Biochemist: The target is pyridoxamine 5'-phosphate oxidase from Actinomycetes: MKGQELGVLTRRQCLDLLERVRVGRLVFTEDALPAVQPVNFRLWHDDVVIRVAGGPKLTAAIEHQVVAFQADELDADLRTGWSVTVVGHAEPITDVDEQVQIAGTFVHPWAEGRRDHFVRIRTEKVTGRVLRDHATPHYQGNNTTGEFQDSARQAHM

The starting design is a 71-residue minibinder: GLSIREWAEESRRLFEEFLSKATPEQAEVLRALFAANFVIMSALMANPKATPEFGQFYFDIFRDISEQIMS

This is the structural model for those sequences.
Amino acid sequence: MKGQELGVLTRRQCLDLLERVRVGRLVFTEDALPAVQPVNFRLWHDDVVIRVAGGPKLTAAIEHQVVAFQADELDADLRTGWSVTVVGHAEPITDVDEQVQIAGTFVHPWAEGRRDHFVRIRTEKVTGRVLRDHATPHYQGNNTTGEFQDSARQAHM
Amino acid sequence: GLSIREWAEESRRLFEEFLSKATPEQAEVLRALFAANFVIMSALMANPKATPEFGQFYFDIFRDISEQIMS
């Protein structure tokens, strides 16, 4: 009997899981070298929007190129978790009304009076996997999947 | 089953295979994705709680998205 099972996530499941976290990793090329940077993000009309602080350098490095974005959540015992990767074009958000609406969705959008920049990563290619706890075929008591749920309904096996 | 280290080695082999067929634009994205995979696999190998299933987990992610990039 194995204690852990791997599963494949659909696009909708991936997007739903991305709503559960606020930090992910931007994966991109800067000056011909790979770079990985933690970013605050939200979904916005099913695309990933990252908040870029500290001026225009990151925005300039990634605009109009294809980048990747990853987010994951692993339980403290490393028995369960999920990971989602998005690949798509990065575009700065320049429309003022859209910037205002998006800024309202982030925690502390106006902190310190600085203006943040927002970059949209289109969800052109999406993949996700989940690792679940236990696959006992006959277990009759319900060890709830607790706070981790692959689309809130996946059970054992 | 493979160990986490063996899954990391499989990720490298697959990366090199895709890279050999990639356009320059595809290669840039693949290199960045492999760099992220390498960091994750290294962290898993250093964590005594991590199971080999997490190695396969991140290998499958890398393979799936890399195939989409190549298509």

Where do they meet?

Structural biologist: Mostly on the target's strands. Binder helix 2 lies against target Val27, Pro34, Val66 and Ala68, while helix 3 crosses Ser83, Val87 and the stretch from Lys125 to Leu131. All structures and binding outcomes here are computed, not measured.

Biochemist: The start is our reference until a candidate outranks it. What about changing binder Val29 to Met and Asp64 to Tyr?

Structural biologist: Val29, in helix 2, touches target Val66. Asp64, in helix 3, meets target Thr127 and forms a salt bridge with Arg129. The candidate ranks worse. It has no reliable placement, so the lost charge pair is only a possible cause.

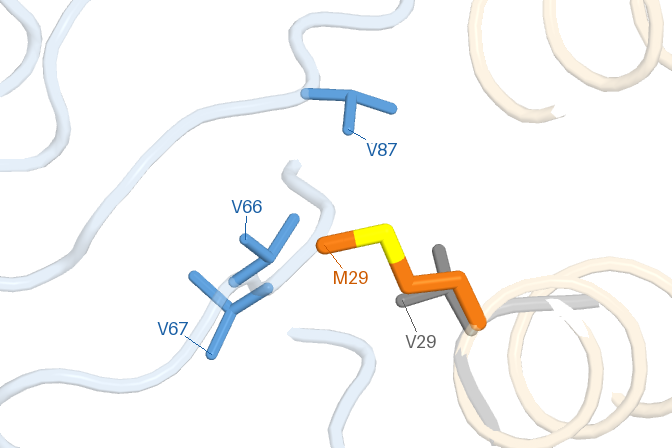
Binder Val29 to Met, overlaid on the earlier pose near target Val66, Val67 and Val87, with the old side chain gray, the new one orange and target residues blue. Throughout, dashed lines are the polar contacts of just the one model drawn; the text follows the consensus of the predictions, so the two can differ.

Biochemist: And Val29 to Asn with Tyr58 to His?

Structural biologist: Val29 rests on target Val66, while Tyr58, in helix 3, touches target Ser83 and hydrogen-bonds to Asp72. By the model, this one is less likely to bind. Its position is uncertain, but histidine may fall short of Asp72, and polar asparagine may suit Val66 poorly.

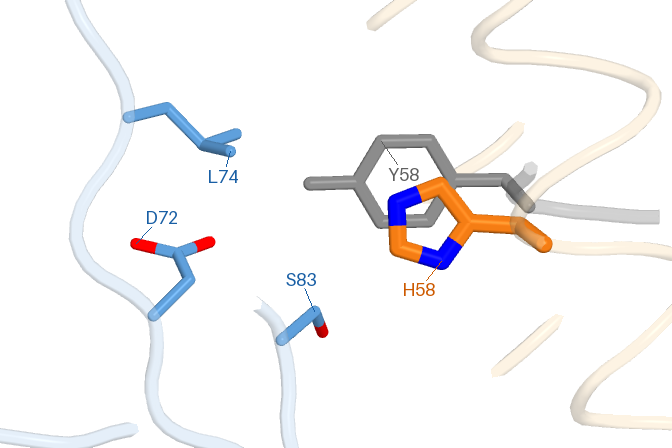
Binder Tyr58 to His beside target Asp72, Leu74 and Ser83.

Biochemist: How about Ala36 to Lys and Glu53 to Ala?

Structural biologist: Ala36, in helix 2, sits against target Val27, and Glu53, in helix 3, against target Gln4 and Leu131. Predicted binding is weaker. There is no dependable structure to interpret, though lysine could crowd a space that fits alanine.

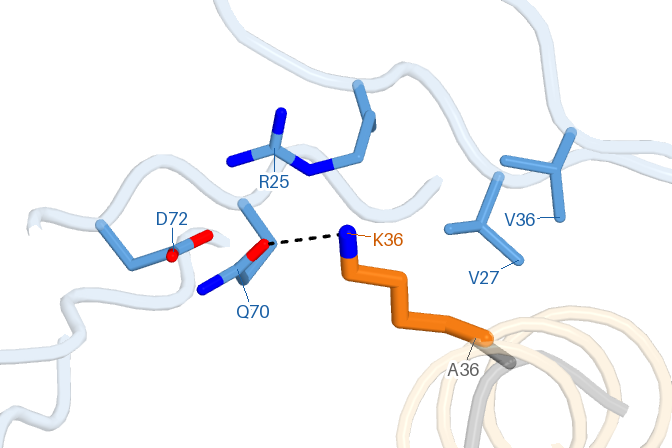
Binder Ala36 to Lys near target Arg25, Val27 and Gln70.

Biochemist: What happens with Leu33 to Ala and Ala43 to Glu?

Structural biologist: Both are in helix 2, where Leu33 touches target Ala68 and Ala43 has no lasting contact. This candidate ranks far better and becomes the reference. Glu43 forms a salt bridge with target Arg25, and Ala33 grazes target Val87. Binder Glu28, Val29 and Ala32 gain contacts with target Val66, Val87 and Val67 respectively, while some around target Val27 to Thr29 disappear. The smaller side chain may let the helix settle as the charge pair anchors it, but their contributions cannot be separated.

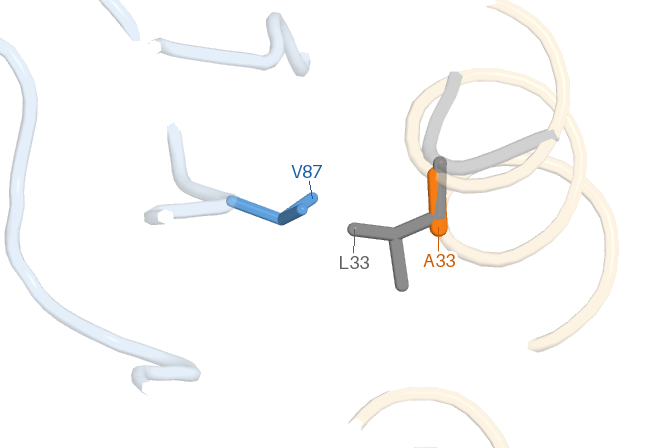
Binder Leu33 to Ala near target Val87, with the old binder overlaid on the new pose.

Biochemist: From there, Glu16 to Arg and Gln68 to Asn?

Structural biologist: Glu16, in helix 1, has no stable target partner. Gln68, in helix 3, lies against target Lys125, makes a backbone hydrogen bond to it, and also bonds to the backbone of target Val126. The pair is predicted to bind far more weakly. Asn68 keeps Lys125 and touches target Val87, but loses the Val126 bond, and the binder shifts. Shorter reach may matter, although Arg16, still without a partner, could act indirectly through its reversed charge.

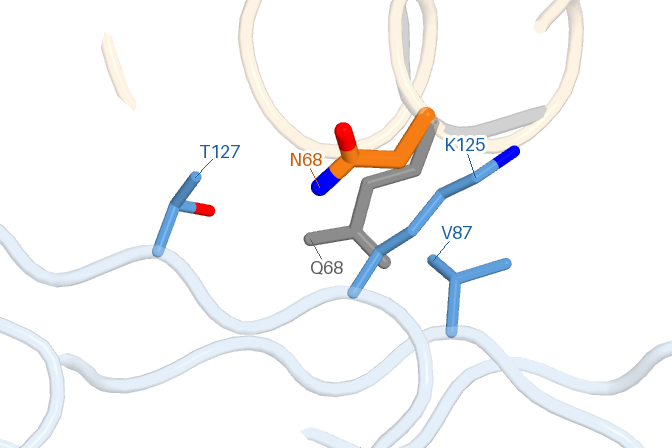
Binder Gln68 to Asn near target Val87, Lys125 and Thr127, shown in the new pose.

Biochemist: What of Asn47 to Val with Phe57 to Asn?

Structural biologist: Asn47, in a binder loop, brushes target Leu78. Phe57, in helix 3, nestles among target Leu6, Trp82, Ser83, Arg129, Val130 and Leu131. The result ranks far worse. Val47 rests on Leu78, but Asn57 only skims Ser83 and Arg129. Losing the ring's broad packing is the likely cost.

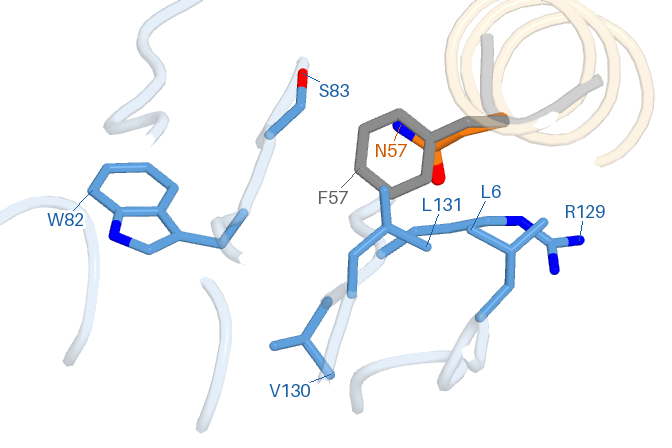
Binder Phe57 to Asn among target Trp82, Ser83, Arg129 and Leu131.

Biochemist: And Glu28 to Val with Gln68 to Ile?

Structural biologist: Glu28, in helix 2, touches target Val66, and Gln68 has its bonds to target Lys125 and Val126. Binding is far less likely, by the model. The binder moves, putting Val28 against target Thr29 and Ile68 against target Val87, without those bonds. Isoleucine's side chain cannot hydrogen-bond, which may explain part of the drop.

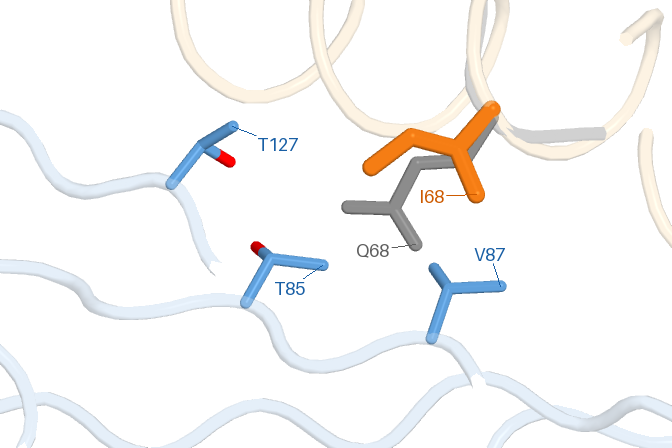
Binder Gln68 to Ile near target Thr85, Val87 and Thr127, shown in the new pose.

Biochemist: Suppose Ile61 to Ser accompanies Gln68 to Asn?

Structural biologist: Ile61, in helix 3, leans on target Arg129, while Gln68 holds target Lys125 and Val126. This ranks worse. The pose changes, Asn68 again misses Val126, and Ser61 makes only faint contact with target Gln70, Ser83, Thr85 and Arg129. Serine probably leaves that space underfilled.

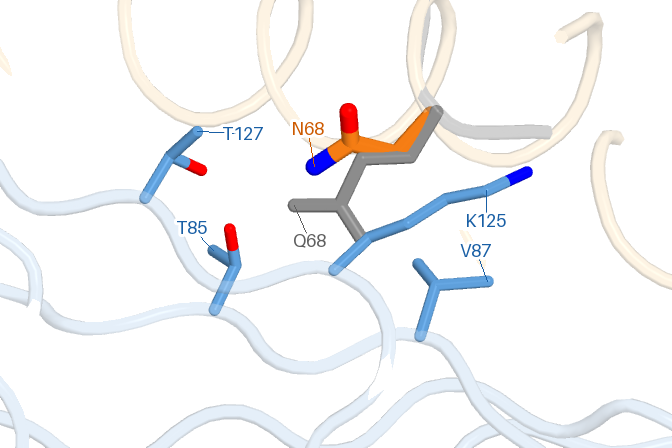
Binder Gln68 to Asn near target Thr85, Val87, Lys125 and Thr127, shown in the new pose.

Biochemist: And Asp60 to Glu with Gln68 to Asn?

Structural biologist: Asp60, in helix 3, forms a salt bridge with target Arg129, and Gln68 starts as before. The ranking is about the same, so the reference stays. In a shifted pose, Glu60 keeps the bridge, while Asn68 retains target Lys125 and adds a hydrogen bond to target Thr127, perhaps compensating for Val126. Asparagine is evidently tolerable in some settings, so the earlier losses cannot be assigned to it alone.

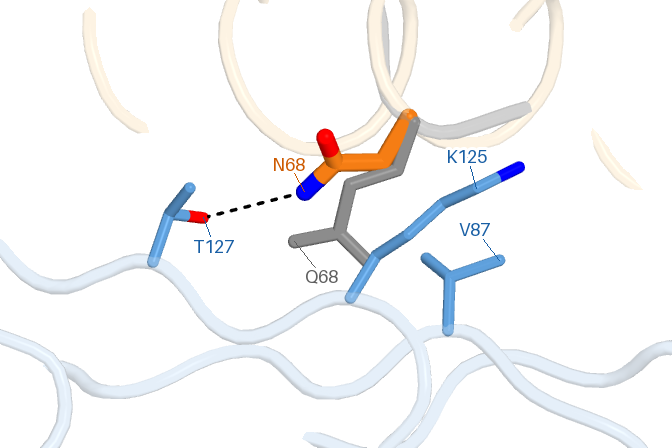
Binder Gln68 to Asn beside target Val87, Lys125 and Thr127, shown in the new pose.

Biochemist: What about Phe38 to Ser and Phe54 to Leu?

Structural biologist: Phe38, in helix 2, grazes target Pro34. Phe54, in helix 3, contacts target Leu74, Leu78 and Leu131. This candidate is predicted to bind far more tightly and becomes the reference. Ser38 has no persistent contact, Leu54 keeps Leu78 and Leu131, and binder Lys49 now reaches Leu78 too. Leucine may fit this nonpolar patch more comfortably, or removing a little-used ring at 38 may help.

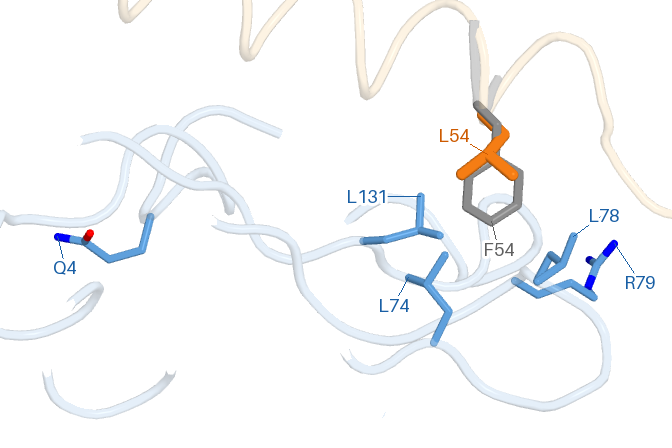
Binder Phe54 to Leu among target Leu74, Leu78 and Leu131.

Biochemist: Next, Val29 to Leu and Ala50 to Glu?

Structural biologist: Val29 now touches target Val66 and Val87, and Ala50, in the loop, lightly meets target Leu78. The candidate ranks better, so both replacements join the reference. Leu29 keeps both valines, and Glu50 has no regular partner. Binder Val39 gains target Val27, and binder Lys49 forms a salt bridge with target Asp77. Fuller packing or a repositioned loop could be responsible.

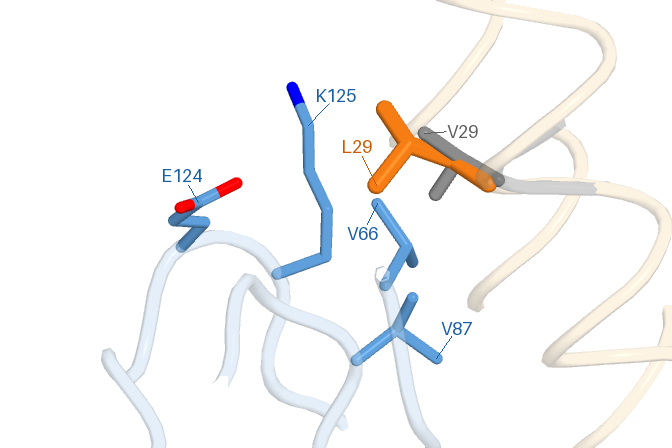
Binder Val29 to Leu near target Val66, Val87, Glu124 and Lys125.

Biochemist: How do Leu54 to Val and Ile61 to Trp fare?

Structural biologist: In this reference, Leu54 rests on target Leu78, and Ile61 on target Ser83 and Arg129. By the model, the candidate is far less likely to bind. It cannot be placed with confidence. Tryptophan may be too bulky against the strands, and valine too short.

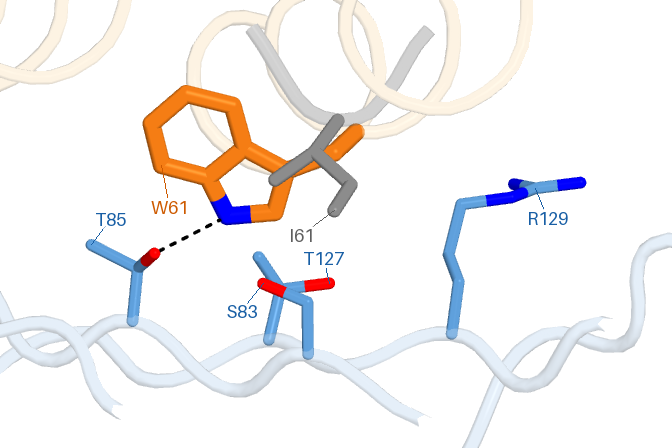
Binder Ile61 to Trp near target Ser83, Thr85, Thr127 and Arg129.

Biochemist: And Leu54 to Val with Glu28 to Phe?

Structural biologist: Leu54 touches target Leu78, and Glu28 target Val66. This also ranks far worse. Phe28 keeps Val66, but Val54 loses Leu78 and scarcely reaches target Leu131. Binder Lys49 loses its hydrogen bond to the backbone of target Ala76 and its packing against Asp77. Both candidates with valine at 54 do badly, suggesting that reach matters, though neither isolates it.

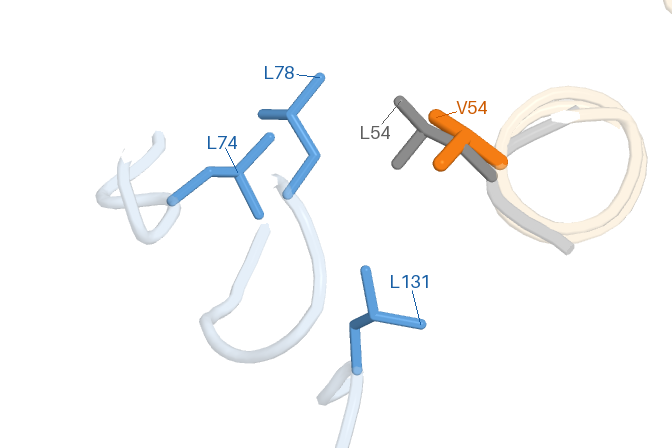
Binder Leu54 to Val among target Leu74, Leu78 and Leu131.

Biochemist: What about Glu28 to Gln and Phe57 to Asp?

Structural biologist: Glu28 meets target Val66, while Phe57 spans target Trp82, Ser83 and Arg129 to Leu131. Predicted binding is far weaker. Gln28 just brushes Val66, Asp57 retains only Leu131, and binder Lys49 lets go of target Ala76 and Asp77. As with asparagine, a small polar group seems a poor substitute for the ring.

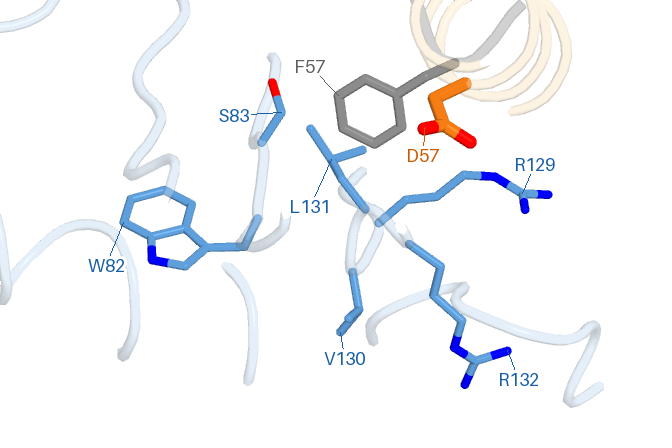
Binder Phe57 to Asp among target Trp82, Ser83, Arg129 and Leu131.

Biochemist: And Leu44 to His with Asn47 to Arg?

Structural biologist: Leu44, in helix 2, and Asn47 both graze target Leu78. The ranking hardly moves, and the reference stands. Neither new residue holds a contact, which suggests these positions are peripheral. Binder Lys49 loses contacts with target Ala76 to Leu78, so those may be dispensable.

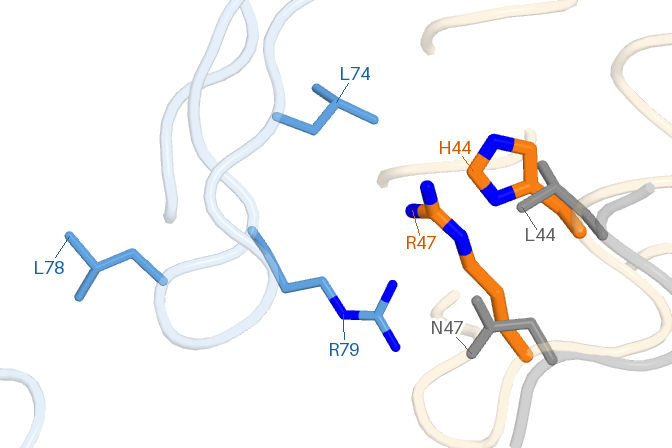
Binder Leu44 to His and Asn47 to Arg near target Leu74, Leu78 and Arg79.

Biochemist: What do Glu28 to Asp and Ile65 to Leu do?

Structural biologist: Glu28 touches target Val66, and Ile65, in helix 3, covers target Thr85, Val87, Lys125 and Thr127. Predicted binding is essentially unchanged, and neither is kept. Both new residues preserve those contacts, probably because their chemistry is similar, and Leu65 adds target Val126. Binder Glu25 also approaches the like-charged target Glu124.

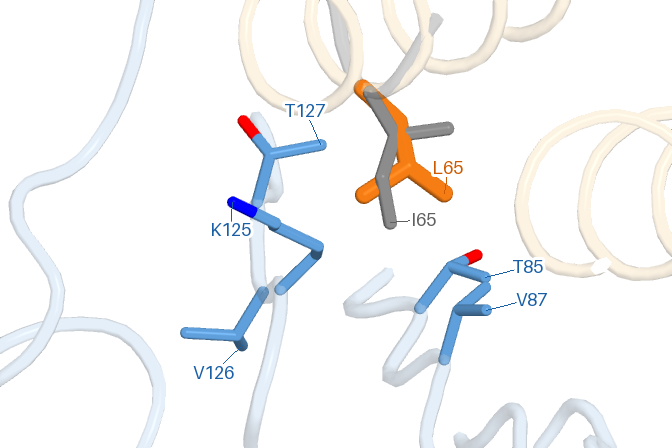
Binder Ile65 to Leu beside target Thr85, Val87 and Lys125 to Thr127.

Biochemist: And Leu29 to Tyr with Ile65 to Leu?

Structural biologist: Leu29 sits on target Val66 and Val87, with Ile65 placed as before. This ranks about level with the reference, which stays. Leu65 keeps the same partners. Tyr29 adds target His89, Glu124 and Lys125, hydrogen-bonding to His89 and Glu124, while binder Lys49 loses contacts with the target loop. The contacts alone do not explain why the extra bonds bring no gain.

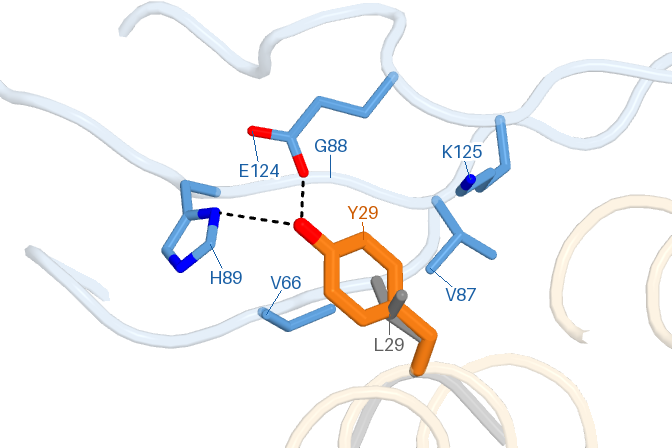
Binder Leu29 to Tyr near target Val66, Val87, His89 and Glu124.

Biochemist: Which design is best overall?

Structural biologist: The one combining Val29 to Leu, Leu33 to Ala, Phe38 to Ser, Ala43 to Glu, Ala50 to Glu and Phe54 to Leu. It ranks far better than the start, with a confidently predicted interface. Its sequence is: GLSIREWAEESRRLFEEFLSKATPEQAELLRAAFAANSVIMSELMANPKETPELGQFYFDIFRDISEQIMS

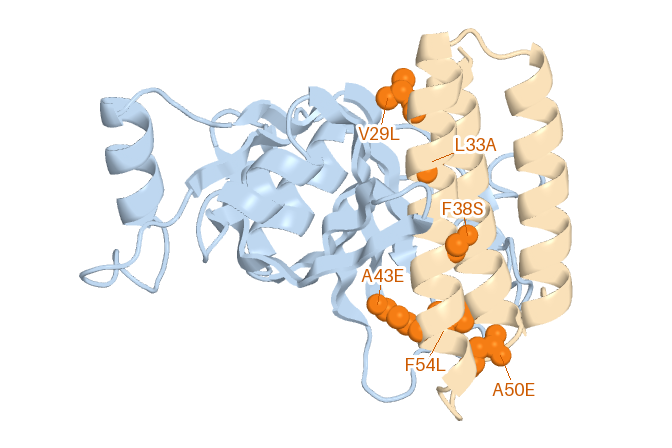
The whole final complex, with the target pale blue, the binder pale orange and side chains that differ from the start as orange spheres.

Biochemist: So what does this target want from a binder?

Structural biologist: The replacements come in pairs, so individual preferences are inferred. On binder helix 3, the predictions favor an aromatic Phe57 by target Trp82 and Leu131, Leu54 against target Leu78, and medium-sized nonpolar residues at 61 and 65. Around that core they favor acids at 60 and 64 facing target Arg129, Tyr58 bonding to target Asp72, and an amide at 68 that reaches the strand around target Val126.

On helix 2, they favor leucine at 29 over target Val66 and Val87, with tyrosine tolerated, small residues at 33, 36 and perhaps 38, and Glu43 opposite target Arg25. Binder positions 44 and 47 appear permissive. The changes they argue against are small polar residues at 57, valine at 54, serine or tryptophan at 61, lysine at 36, and replacements that give up the polar partners of 58, 64 or 68.